Target, a DUF1918 domain-containing protein from Frankia (possibly just one domain of it): MRAHPGDTLVVHRHTTRQPDRLGEIFEVRSVAGDPPFAVRWSGTGHVSFVYPGPDAEIRHRDEEACGGAG

Starting nanobody (VHH): QVQLVESGGGLVQAGGSLRLSCAASGNLSDYYLMGWYRQTPGSQRELVATILMYKYGGAGNTNYVDSVKGRFTISGDNAKNTVYLQMSSLKPEDTAVYYCNLGMPAPYGPHILEYWGQGTQVTVSS

Here is the predicted structure of the unmutated complex.
Amino acid sequence: MRAHPGDTLVVHRHTTRQPDRLGEIFEVRSVAGDPPFAVRWSGTGHVSFVYPGPDAEIRHRDEEACGGAG
Amino acid sequence: QVQLVESGGGLVQAGGSLRLSCAASGNLSDYYLMGWYRQTPGSQRELVATILMYKYGGAGNTNYVDSVKGRFTISGDNAKNTVYLQMSSLKPEDTAVYYCNLGMPAPYGPHILEYWGQGTQVTVSS
């Protein structure tokens, strides 16, 4: 699972009908975009590093990190 | 394996300034998140500010809660593994125990380690 700063981490809560947890990825140390991601969680405001689990997905902001798609 | 030493709290009049320090020691990763959270009695601990610290130096991303933007500044001294919170234009609402926090990737697997300081009291009188 790969990400760039500006992407949204979406964590699905699979055991109950709880809402998805959303976070802004604001830093990715790996040039290749590999975890861990630095995330600012909506709602709580907590900031943490995250290794995403299988119930997580990345919502890409746009193609700016891919260099000039137009 | 990581210890955090906080300092700089105290009593100050509204409109005044304080500077908090938090020094990290121990086996730190190549990069780590440091910052402060604050707590009043009967409430949950809330974010104040964080900064991403790099082993080799350089400015990292900072994050602030909206209520302190423009008044508080977080900065780091990578050579000392130390972060500072400069608090200006202090209000009685800023009164809380301020806890230093450090989070980092573990060296031995895909795990995150988190450490907290003991807390320092900041009291802003009117």

The site lay mostly on strands, at target F26, E27, A38, R40 and G45 through V50, with R29, P36 and Y51 in loops. Numbering is sequential along each chain and follows no antibody scheme. The structures are models, and every verdict on binding is a prediction drawn from scoring the modelled interface, with nothing measured. Each variant was built on and compared with the reference, meaning the best design up to that point.

M104→V + P110→Y, both in CDR3, scored far below the starting design. M104 had only grazed target F49, while P110 had rested against target Y51. The variant could not be placed reliably on the target. Trading a rigid proline for a bulky aromatic may have reshaped the loop, though the valine could also have contributed.

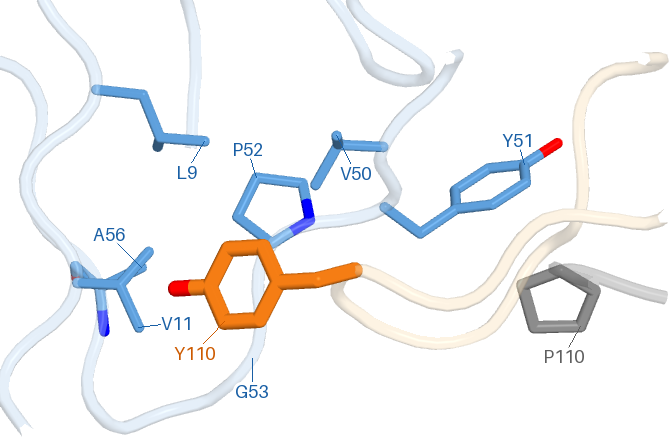
P110→Y overlaid on the earlier pose near target V50, Y51 and P52, with the old side chain gray, the new one orange and target residues blue. Dashes in these pictures mark polar contacts in a single prediction; the text goes by what most predictions agree on, which may be fewer bonds.

P105→N + I112→N was predicted to be severely damaging. In CDR3, P105 had lain against target P36 and F49, and I112 against target F49 and Y51. No credible complex emerged with the asparagines, plausibly because polar amides make poor covers for these rings.

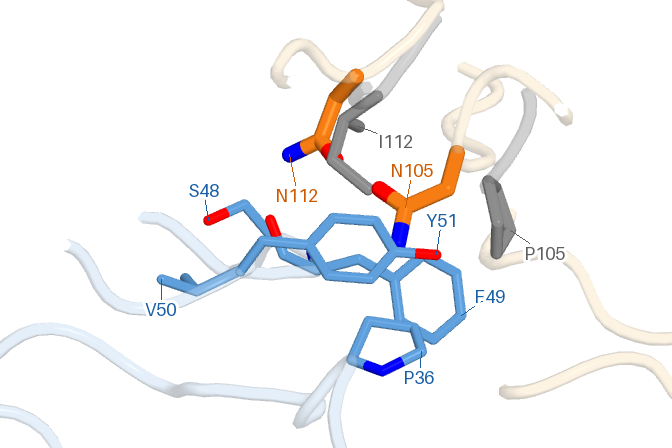
P105→N + I112→N overlaid on the earlier pose, with target P36, F49 and Y51.

With T50→Y + L52→I in CDR2, the modelled interaction got stronger. T50 had touched only target V47, whereas the tyrosine also reached F26. I52 kept the leucine's contacts with target E27 and F49 and added F26. Binder L33 met target F26 too, while framework N61 stopped leaning on it and N63 left target V47. Fuller hydrophobic coverage of F26 probably helped, and both substitutions entered the reference.

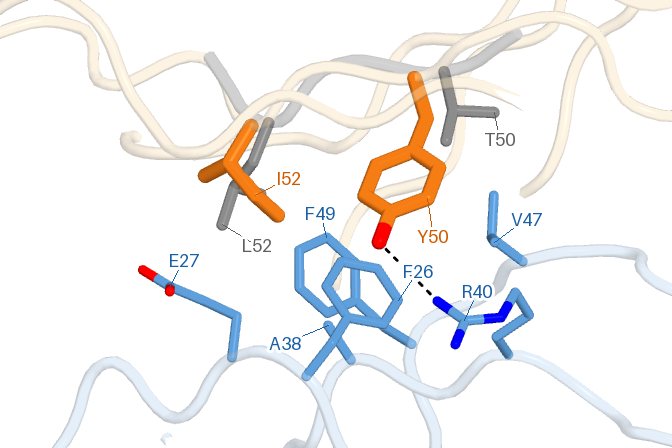
T50→Y + L52→I beside target F26, E27, V47 and F49.

Y32→F in CDR1 scored about level with the reference and was not kept. Either ring just brushed target F49, so the hydroxyl apparently did little.

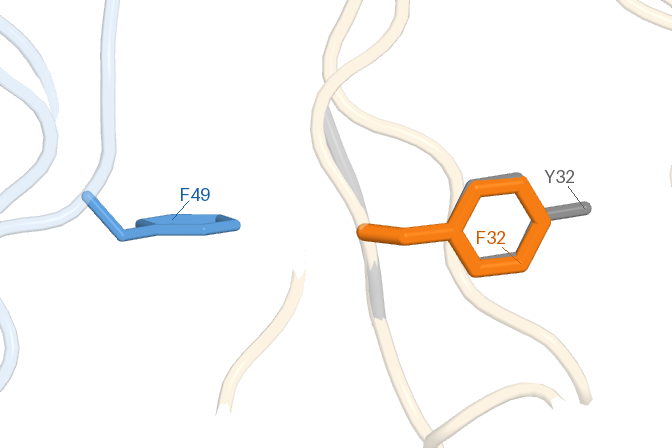
Y32→F next to target F49.

Y31→F + Y50→D came out far behind in the prediction, with no dependable binding pose. Y31 in CDR1 had lain against target R29 and F49, and Y50 against target F26 and V47. Phenylalanine preserves the ring, so the likelier culprit was a short, charged aspartate facing a hydrophobic patch.

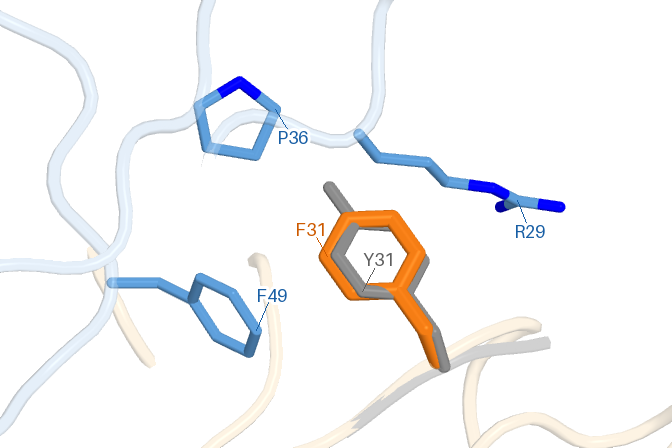
Y31→F overlaid on the earlier pose, with target R29, P36 and F49.

Y31→E + Y50→T was inferior by the score. The nanobody adopted a different pose, in which E31 hydrogen-bonded to the backbone of target F49 and T50 only skimmed target P36. Losing both rings, which had covered target R29, F49, F26 and V47, may have removed what favored the original orientation.

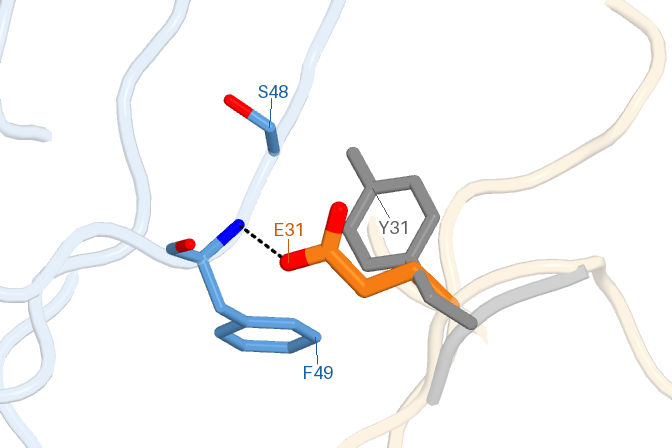
Y31→E near target S48 and F49, with the old binder overlaid on the new pose.

Under Y32→D + Y54→E, the modelled interaction got much weaker, and no pose could be trusted. Y32 had been marginal at target F49, but Y54 in CDR2 had hydrogen-bonded to target E27 and leaned on R29. A glutamate there would set one negative charge beside another, although the aspartate's share of the harm is unknown.

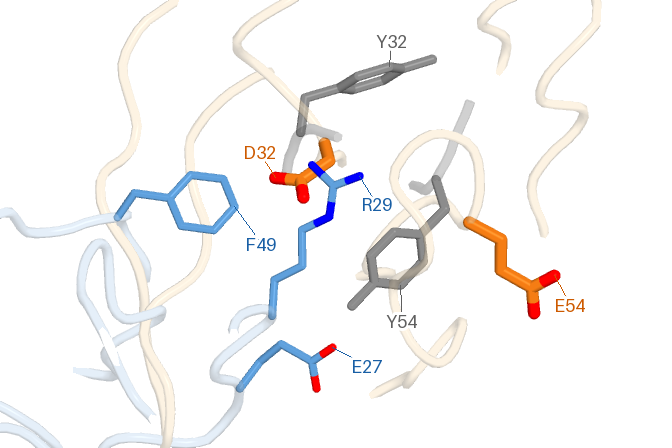
Y32→D + Y54→E overlaid on the earlier pose, with target E27, R29 and F49.

Y32→F + Y50→R scored far below the reference and gave no convincing complex. Since Y32→F alone had been tolerated, suspicion fell on the arginine. It replaced the ring over target F26 and V47 with a flexible, positively charged chain near target R40.

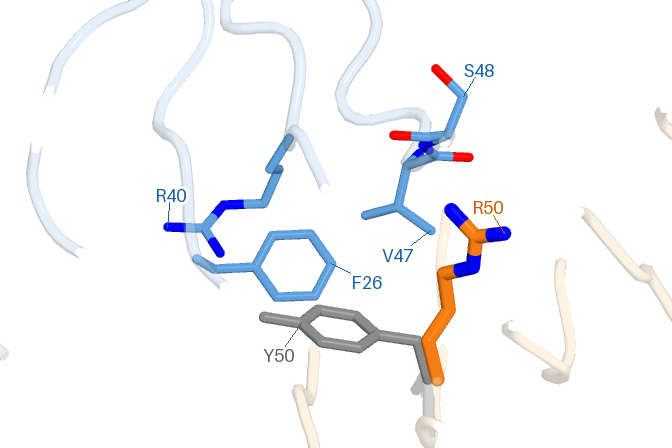
Y50→R overlaid on the earlier pose, with target F26, R40 and V47.

Y31→H + L33→P in CDR1 was predicted to be heavily damaging. Y31 had covered target R29 and F49, and L33 had sat centrally against target F26, V47, S48 and F49. The variant's placement was uncertain. Proline lacks leucine's reach and constrains the backbone, which could explain this, though the histidine was not tested separately.

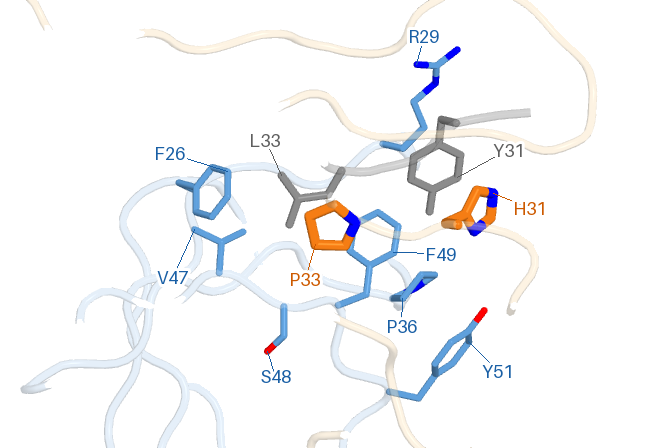
Y31→H + L33→P among target F26, R29, V47, S48 and F49.

D30→T + Y50→R was far inferior by the score. CDR1 position 30 stayed at the fringe of target R29, and R50 still lay against target F26 and V47. Framework Y37 gained a hydrogen bond to target H46, but binder I52 left target F49 and N61 lost a hydrogen bond to target E27. Arginine could evidently reach the same surface as tyrosine, yet it may have unsettled its neighbors.

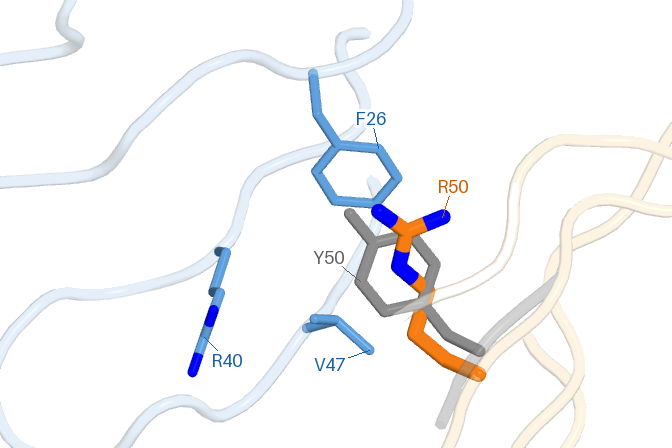
Y50→R with target F26, R40 and V47.

D30→S + P105→R came out behind in the prediction. S30 lost even the faint contact with target R29. R105 kept target P36 and hydrogen-bonded to Y51, but gave up F49. Binder I52 also left target F49, and N61 lost a hydrogen bond to target E27. The new polar contact apparently did not make up for these losses.

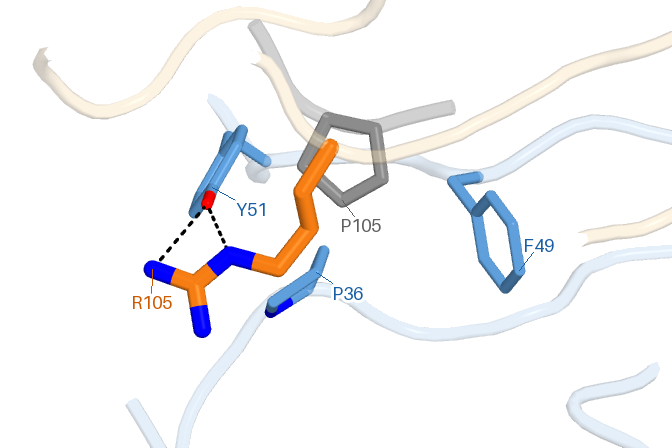
P105→R with target P36, F49 and Y51.

H111→N in CDR3 was predicted to be tolerated, with no real gain, so the histidine stayed. Both side chains only grazed target Y51, consistent with a peripheral position.

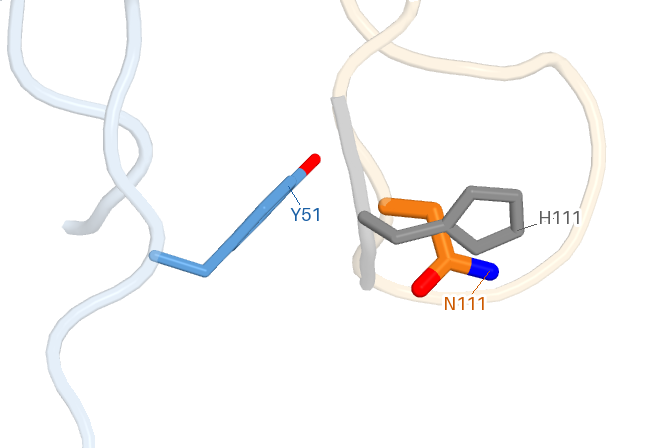
H111→N next to target Y51.

P110→T scored far below the reference. The proline had rested on target Y51, and with threonine the complex could not be modelled with confidence. This single substitution showed that P110 mattered to the prediction, perhaps through ring-on-ring contact, loop stiffness or both. It would also be enough to explain the earlier loss involving P110→Y.

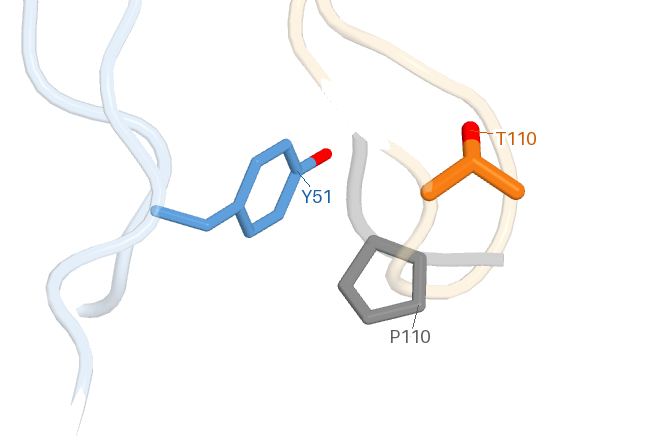
P110→T next to target Y51.

With Y32→I, the modelled interaction got much stronger. The isoleucine made no more than the tyrosine's glancing contact with target F49, but binder D30 now formed a salt bridge with target R29, and Y31 a hydrogen bond to target E27. The effect therefore looked indirect: a branched aliphatic residue may have seated CDR1 in a way neither aromatic did. This became the reference.

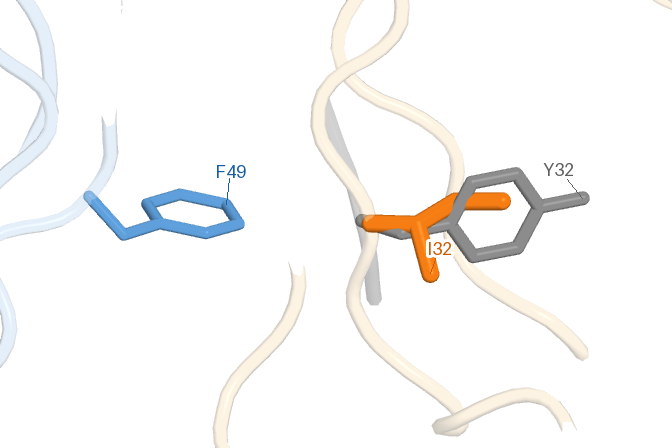
Y32→I next to target F49.

M104→I + P105→Y was far inferior by the score. Position 104 remained marginal at target F49. Y105 kept the proline's contact with target F49 and extended to R29 and P36, while binder Y31 lost its hydrogen bond to target E27. Touching more of the target was not enough, possibly because the large ring disturbed CDR1.

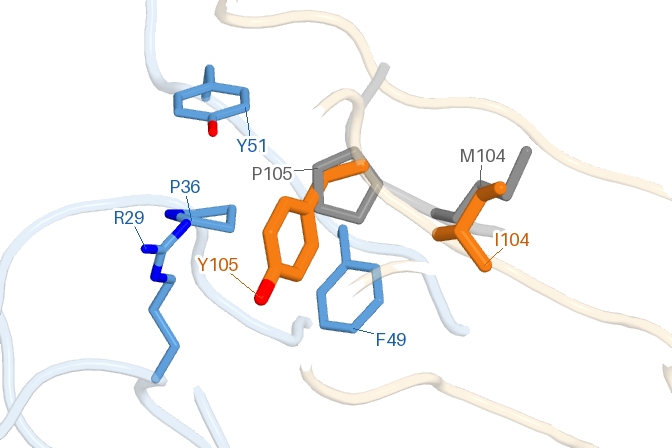
M104→I + P105→Y with target R29, P36, F49 and Y51.

M34→V + I52→T was predicted to be advantageous. Neither residue at CDR1 position 34 touched the target steadily. T52 gave up the isoleucine's contacts with target F26 and F49 but stayed against E27 and hydrogen-bonded to it. New close contacts also formed between binder Y31 and target E27, framework L47 and target R40, and binder Y54 and target R29. A small hydroxyl side chain plausibly suited the carboxylate, though an internal effect of V34 cannot be excluded. Both substitutions were carried forward.

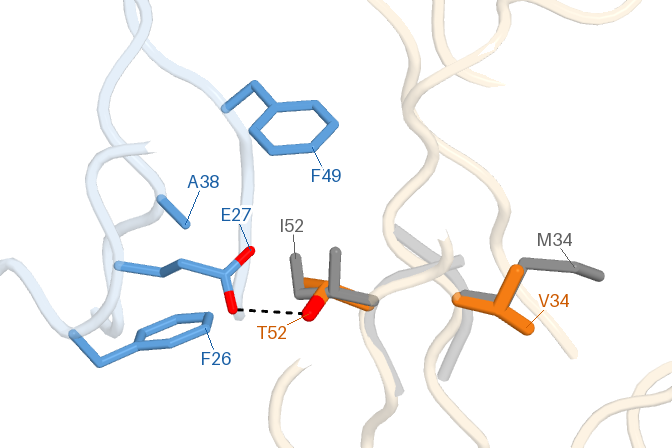
M34→V + I52→T with target F26, E27 and F49.

Y50→T + I112→L came out far behind in the prediction. L112 kept the isoleucine's contacts with target F49 and Y51, while T50 held target V47 but could not reach F26. Binder L33 also lost target F26, and L47 lost target R40, although N63 gained a hydrogen bond to that arginine. Uncovering F26 seems the likelier cause, but the leucine may have played a part.

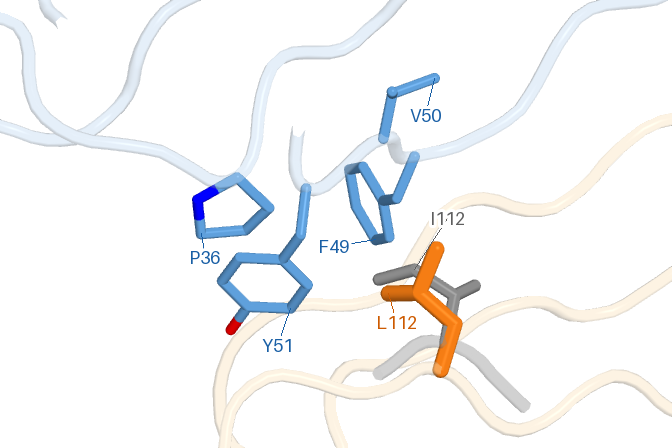
I112→L with target P36, F49, V50 and Y51.

The best design overall carried Y32→I + M34→V + T50→Y + L52→T. It scored far above the start, and its interface was modelled with confidence.

Final sequence: QVQLVESGGGLVQAGGSLRLSCAASGNLSDYILVGWYRQTPGSQRELVAYITMYKYGGAGNTNYVDSVKGRFTISGDNAKNTVYLQMSSLKPEDTAVYYCNLGMPAPYGPHILEYWGQGTQVTVSS

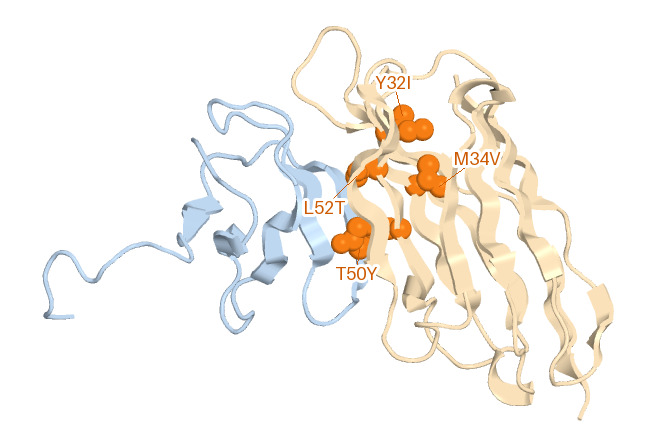
The final complex, with the target pale blue, the binder pale orange and side chains that differ from the start shown as orange spheres.

For this target, the predictions favor hydrophobic cover over its F26, V47, F49 and Y51. On the binder, that means leucine at 33, an aromatic such as tyrosine at 50, and P105, P110 and I112 in CDR3, with framework Y37 and L47 holding the stretch around target V47. At the polar edge, they favor hydrogen-bond donors around target E27, supplied by binder Y31, T52, Y54 and N61, and an acidic residue at binder 30 facing target R29. Isoleucine is favored at 32, apparently for how it positions its neighbors, while 111 accepted a polar swap.

The predictions argue against charged or small residues at binder 50, an acid at 54, proline at 33, polar residues at 112, and replacing the prolines at 105 and 110. Only the P110 warning rests on a single substitution, and the others are inferred from paired changes.